Researcher: This site on prephenate dehydrogenase from Gammaproteobacteria mixes hydrophobic side chains with charged ones on a mostly helical surface. How can a nanobody cover the first kind while satisfying the second?

The target is: MSATVSKQLVDNISIILKKSLAADATLADLRKNKQASFEAIFKADAGFKCSANTFQPYVEEVANDLIFWQKTSDQQTLIDTVKKIEKLFTVLANFENSATVTH

The starting nanobody is: EVKLVESGGGLVQPGGSLRLSCAASGGSISTDEMGWYRQTPGKQRDLVADIFPTGIEIYGDSVKGRFTISRDNTKNTVYLQMNSLKPEDTAVYYCARDTLDYVTSSVDDIDYWGQGTQVTVSS

Modeller: Every structure and outcome here is computed, not measured. Numbering is sequential along each chain, not an antibody scheme. Initially, the binder's CDR2 covers target L78, I79, V82 and E86, while binder E33 and D98 form salt bridges with target K83. Each mutant is made from the current lead and compared with it.

Researcher: What about G55→Y with I58→V in CDR2?

Modeller: G55 grazes target Q8, and I58 rests on target L78 and I79. The predicted loss is large, with no reliable pose. Crowding by tyrosine or reduced packing by valine could be responsible.

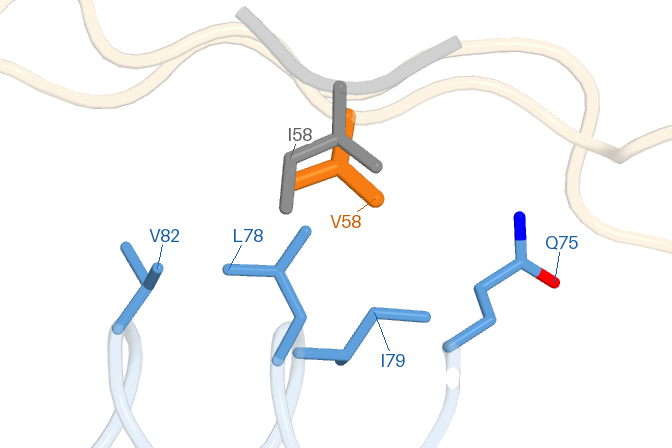
I58→V near target L78 and I79, with the old side chain gray, the new orange and target residues blue. Each close-up shows one of several predicted models, with close polar atoms joined by dashes; the discussion ignores those that don't recur across predictions.

Researcher: F52→N with Y102→V?

Modeller: F52 lies against target V82 and E86, and Y102, in CDR3, against target F42 and V91. This mutant badly underperforms in silico and cannot be placed confidently. Either missing ring might matter.

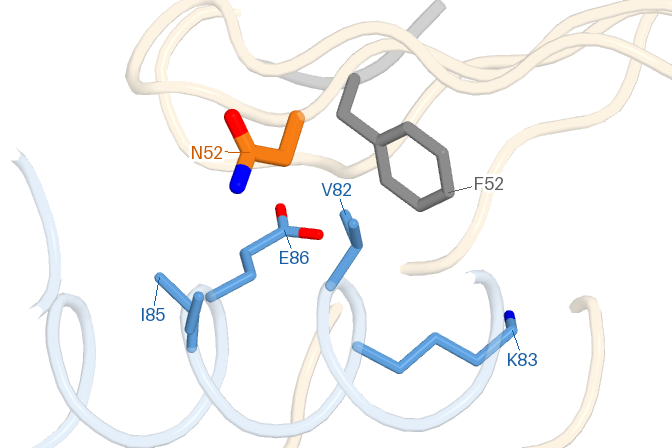
F52→N beside target V82 and E86.

Researcher: F52→T, D98→Y and S105→T?

Modeller: Besides F52's packing, these alter D98's salt bridge and S105's faint contact with target D45. They are expected to hurt greatly. The pose is uncertain, plausibly because both ring and charge pair disappear.

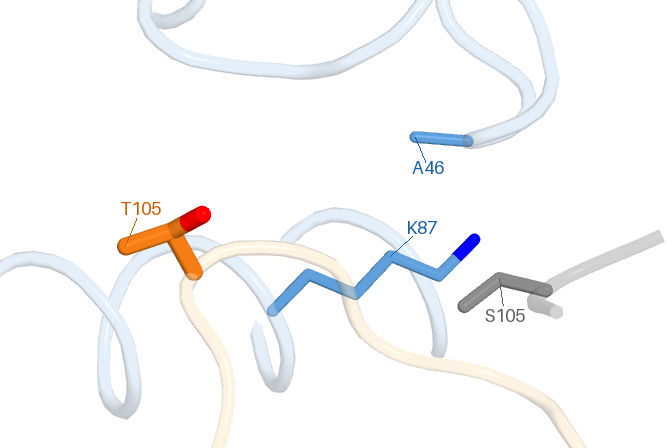
S105→T overlaid on the earlier pose, near target A46 and K87.

Researcher: I56→Y, L100→K and S106→W?

Modeller: I56 contacts target Q8 and V82, L100 meets target E86, and S106 has no steady partner. A large predicted loss follows, leaving no dependable structure to explain it.

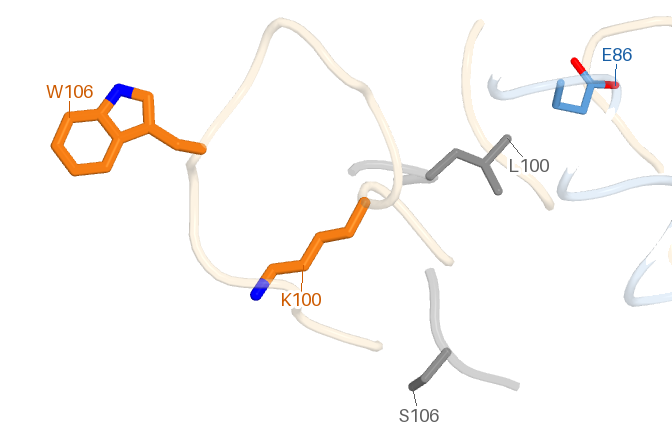
S106→W and L100→K overlaid on the earlier pose, with target E86.

Researcher: D98→N, L100→F and S105→I, all in CDR3?

Modeller: The originals meet target K83, E86 and, marginally, D45. The mutant underperforms in silico, and its placement is unclear. Neutralizing D98 may contribute.

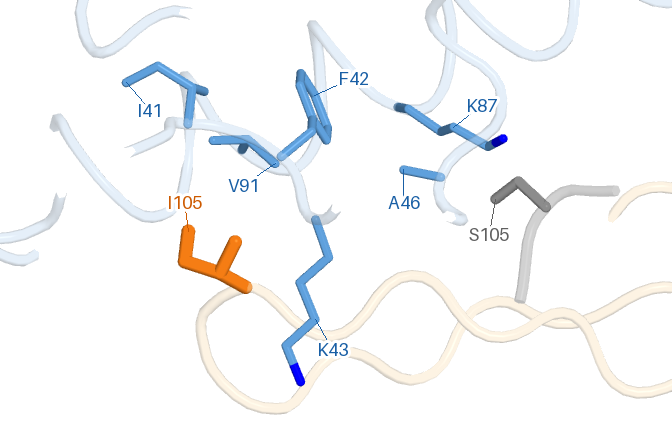
S105→I overlaid on the earlier pose, near target F42, A46 and K87.

Researcher: T54→S, I56→Y and D108→R?

Modeller: T54 hydrogen-bonds to target E86, I56 covers target V82, and D108 skims target K83. The predicted loss is severe, with no trustworthy pose. Both mutants containing Y56 suffer, suggesting limited room, though neither isolates it.

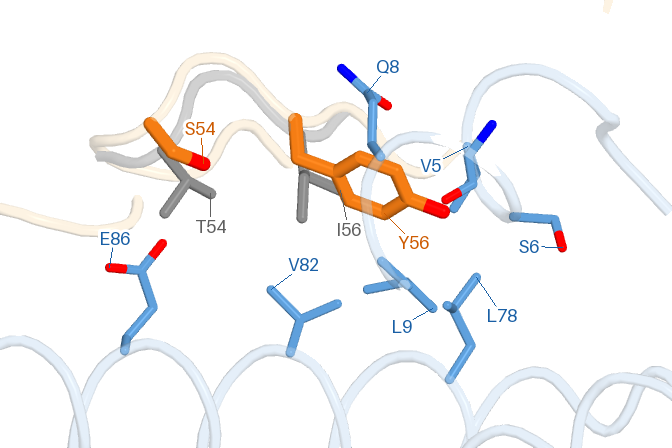
I56→Y and T54→S overlaid on the earlier pose, near target Q8, V82 and E86.

Researcher: I58→T with V107→W?

Modeller: I58 covers target L78 and I79, while V107 has no lasting contact. The pair is expected to hurt badly, and no convincing pose emerges. Threonine may be too small and polar, or tryptophan too bulky.

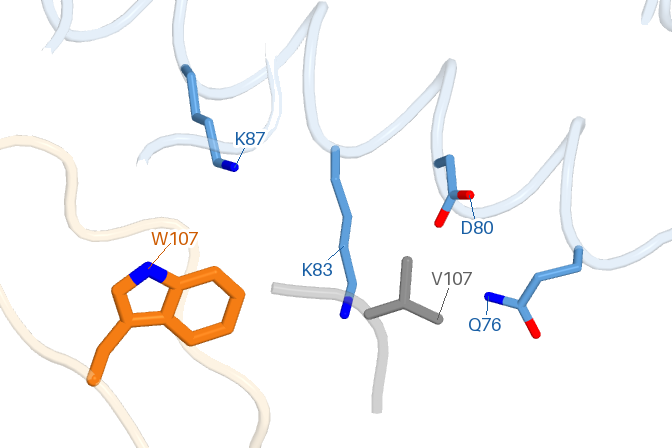
V107→W overlaid on the earlier pose, near target D80 and K83.

Researcher: P53→H, Y102→I and S105→E?

Modeller: P53 leans on target E86, Y102 on target F42 and V91, and S105 brushes target D45. Together they bring a large predicted loss. Without a reliable pose, the cause stays open.

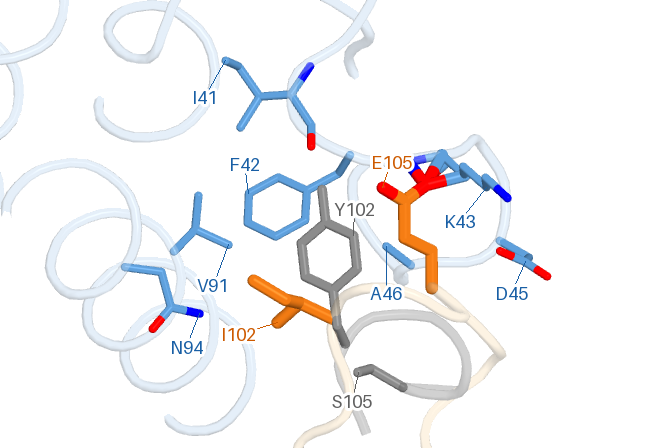
Y102→I and S105→E near target F42, D45 and V91.

Researcher: I56→Q with S105→Y?

Modeller: I56 sits against target Q8 and V82, and S105 just reaches target D45. This mutant underperforms heavily in silico, its position unresolved. Glutamine may cover the target valine poorly.

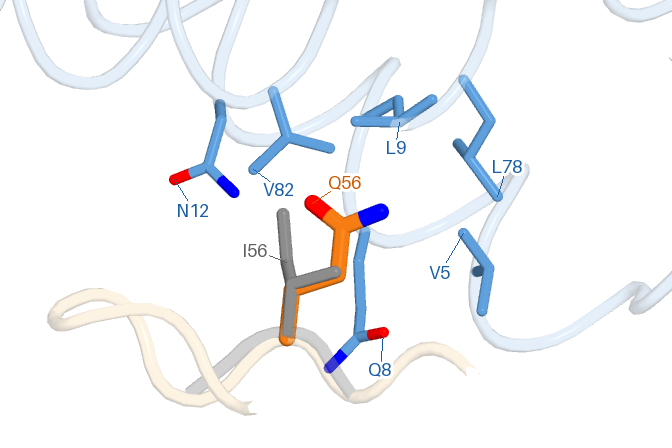
I56→Q overlaid on the earlier pose, near target Q8 and V82.

Researcher: Y102→K alone?

Modeller: The tyrosine rests on target F42 and V91. Replacing it gives a large predicted gain, making this the current lead. The pose shifts, and K102 only brushes target D45, A46, K83 and K87. Backbone hydrogen bonds now link binder L100 and D101 to target K87, and binder V103 to target A46. The benefit probably comes from reseating CDR3 more than from lysine's own contacts.

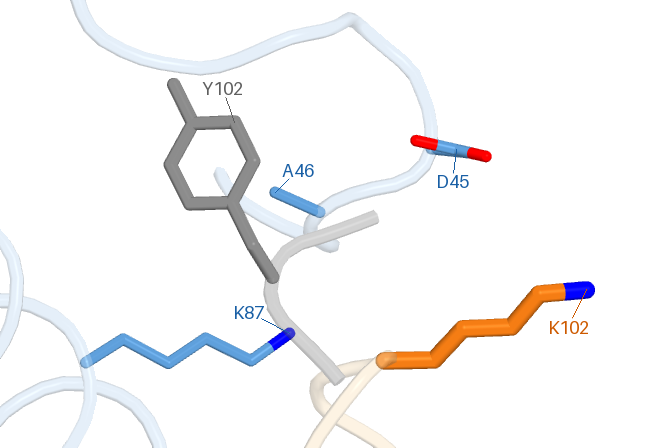
Y102→K near target D45, A46 and K87, with the old binder overlaid on the new pose.

Researcher: K102→R with S105→K?

Modeller: K102 has those light contacts, while S105 now hydrogen-bonds to target Q76 and D80. These replacements are expected to hurt. R102 keeps most of the light contacts, but K105 has no steady partner, so the lost serine bonds are the likelier cause.

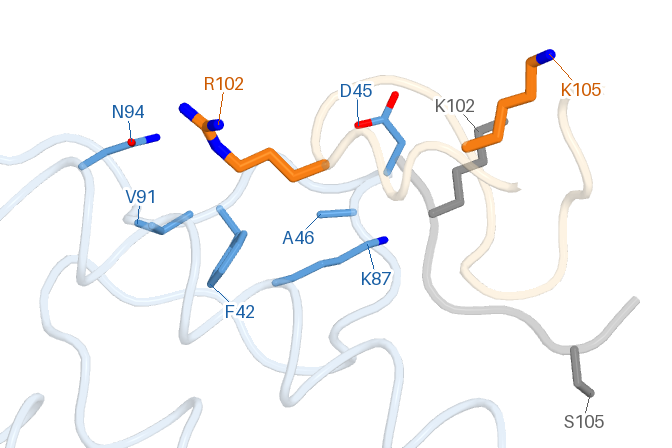
S105→K and K102→R with target D45, A46 and K87, the old binder overlaid on the new pose.

Researcher: T54→R, V103→I and S105→T?

Modeller: T54 bonds to target E86, V103 to target A46, and S105 to target Q76 and D80. The prediction is about level, so the current lead stays. R54 keeps the backbone bond, I103 moves against target D45, and T105 loosens. The contacts do not explain why losing bonds costs so little.

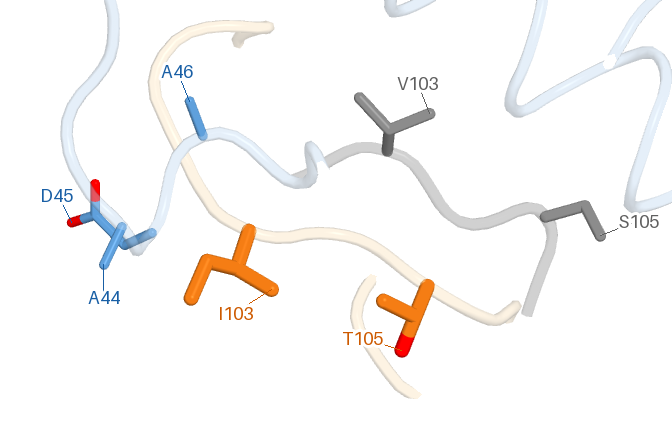
V103→I and S105→T with target D45 and A46, the old binder overlaid on the new pose.

Researcher: E33→R in CDR1, with T104→R?

Modeller: Both originals engage target K83, through a salt bridge and a backbone hydrogen bond respectively. The mutant outperforms in silico and becomes the current lead. Yet R33 puts positive charge beside that lysine, and R104 only grazes target D80 and K83. Binder framework residue L47 gains contact with target Q75, but the contacts offer no clear explanation.

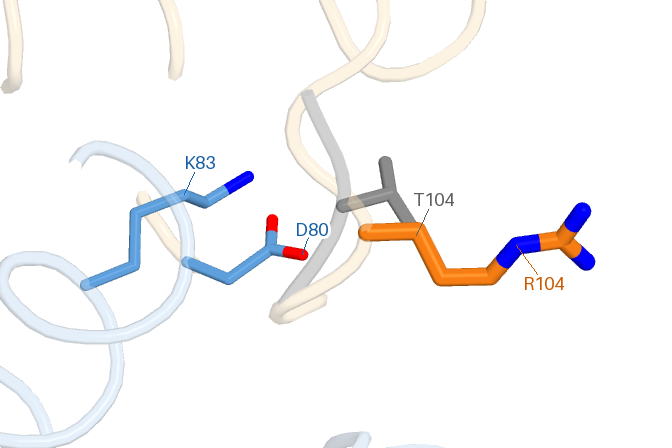
T104→R near target D80 and K83.

Researcher: T54→R, D101→K and K102→Y?

Modeller: The outgoing residues make backbone hydrogen bonds to target E86, K87 and K83, respectively. This combination is expected to help and is carried forward. R54 retains its backbone bond, while K101 merely skims target K87. Y102 keeps the bond to target K83 and lies on target D45 and A46, and binder V103 reaches target F48. Tyrosine may suit the reseated loop, although no replacement earns individual credit.

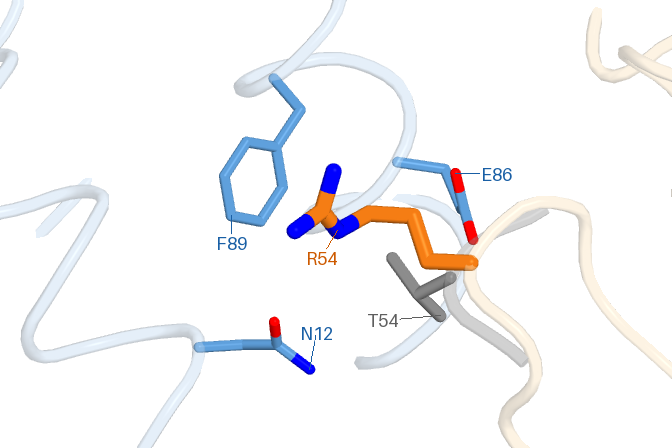
T54→R near target N12, E86 and F89.

Researcher: I58→K with L100→Y?

Modeller: I58 covers target L78 and I79; L100 contacts target K83 and E86 and bonds to target K87. The predicted loss is large, with no credible pose. Charge on the hydrophobic patch or crowding by tyrosine could explain it.

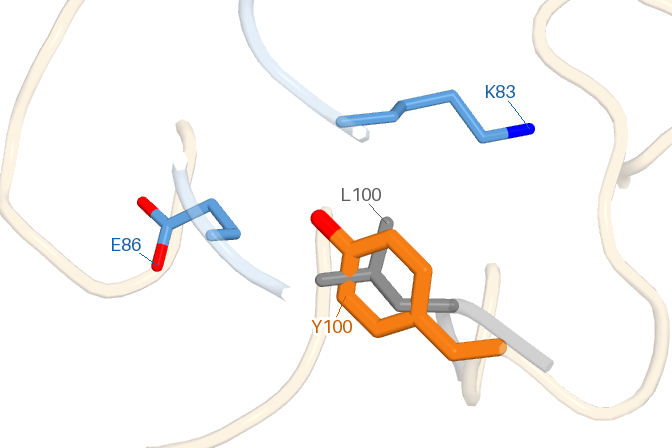
L100→Y overlaid on the earlier pose, near target K83 and E86.

Researcher: R33→M with V103→Y?

Modeller: R33 sits near target K83. V103 bonds backbone to backbone with target A46, nestled among target G47, F48, K83, K84 and K87. The result is a predicted loss. M33 contacts target K83, but the pose shifts and Y103 only brushes target D45. Since isoleucine also leaves that niche, it may fit nothing much larger than valine.

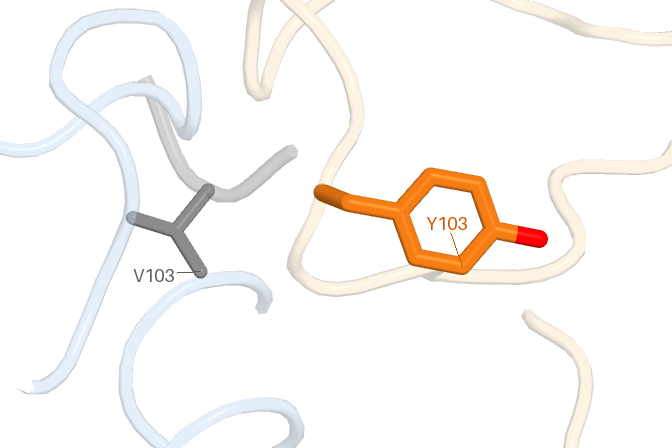
V103→Y, with the old binder overlaid on the new pose.

Researcher: R104→T by itself?

Modeller: R104 touches target G47 and hydrogen-bonds to its backbone. Little changes in silico, and the current lead keeps arginine. T104 makes only glancing contacts with target G47, D80 and K83, suggesting that bond is dispensable.

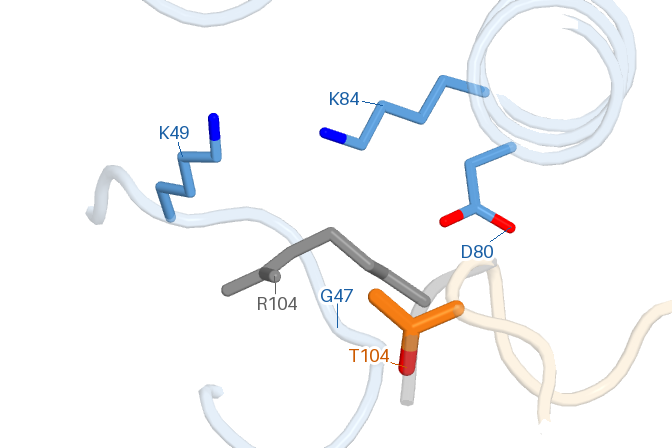
R104→T near target G47 and D80.

Researcher: I58→F with D108→S?

Modeller: I58 lies on target L78 and I79, and D108 now lacks a stable contact. The pair underperforms in silico. F58 meets target Q75 and L78, binder Y59 loses its backbone bond to target Q75, and S108 stays unengaged. The ring probably fits less well than isoleucine.

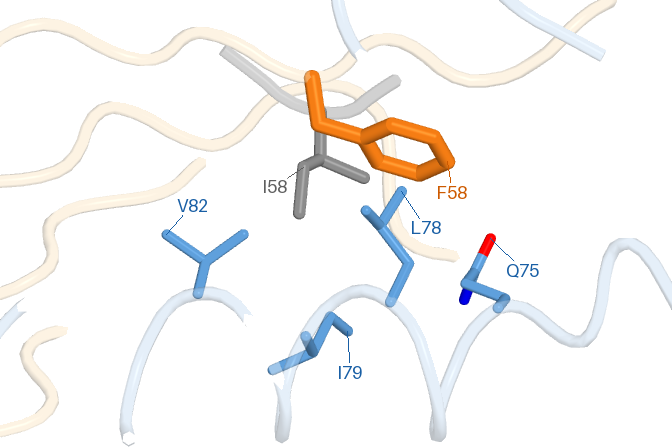
I58→F near target Q75, L78 and I79.

Researcher: F52→W?

Modeller: F52 rests against target V82, K83 and E86. Enlarging it is expected to hurt. W52 additionally reaches target I79, but binder Y102 loses its contact with target D45 and bond to target K83, and binder V103 trades packing on target F48 for A46. The larger ring seems to disturb CDR3.

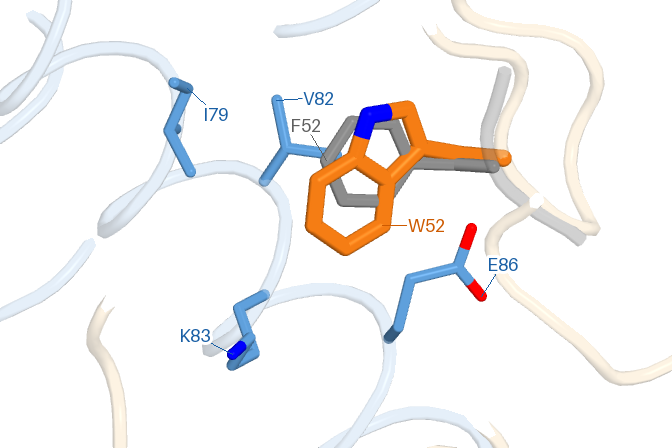
F52→W near target I79, V82, K83 and E86.

Researcher: Which design ranks highest overall?

Modeller: The one carrying E33→R, T54→R, D101→K and T104→R, with Y102 restored. It far outperforms the start in silico, with a confidently predicted interface.

Its sequence is: EVKLVESGGGLVQPGGSLRLSCAASGGSISTDRMGWYRQTPGKQRDLVADIFPRGIEIYGDSVKGRFTISRDNTKNTVYLQMNSLKPEDTAVYYCARDTLKYVRSSVDDIDYWGQGTQVTVSS

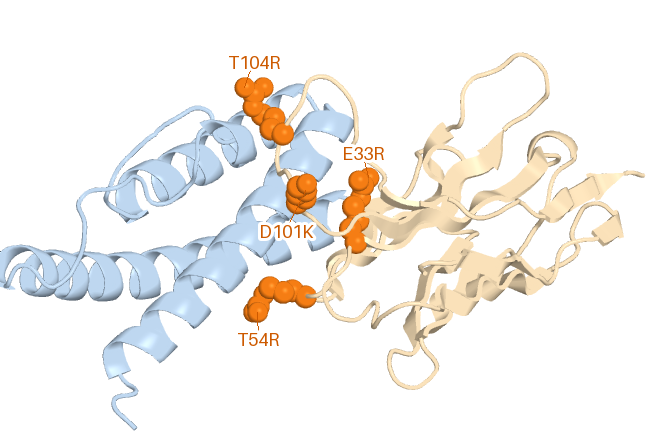
The whole complex, with the target pale blue, the binder pale orange and side chains differing from the start as orange spheres.

Researcher: What does this target want from a binder?

Modeller: The predictions favor closely fitted hydrophobic side chains in CDR2: F52, I56 and I58 over target L78, I79 and V82, flanked by backbone bonds from binder positions 54 and 59 to target E86 and Q75. In CDR3, they favor acidic D98 beside target K83, with L100, Y102 and compact V103 making backbone bonds to target K87, K83 and A46. Position 102 also accommodates lysine, positions 54 and 104 accept threonine or arginine, and position 33 need not form a salt bridge.

They argue against tryptophan at binder position 52. With less certainty, because those replacements come in combinations, they also disfavor small polar residues there, departures from isoleucine at 56 or 58, neutralizing 98, and aromatic rings at 100 or 103.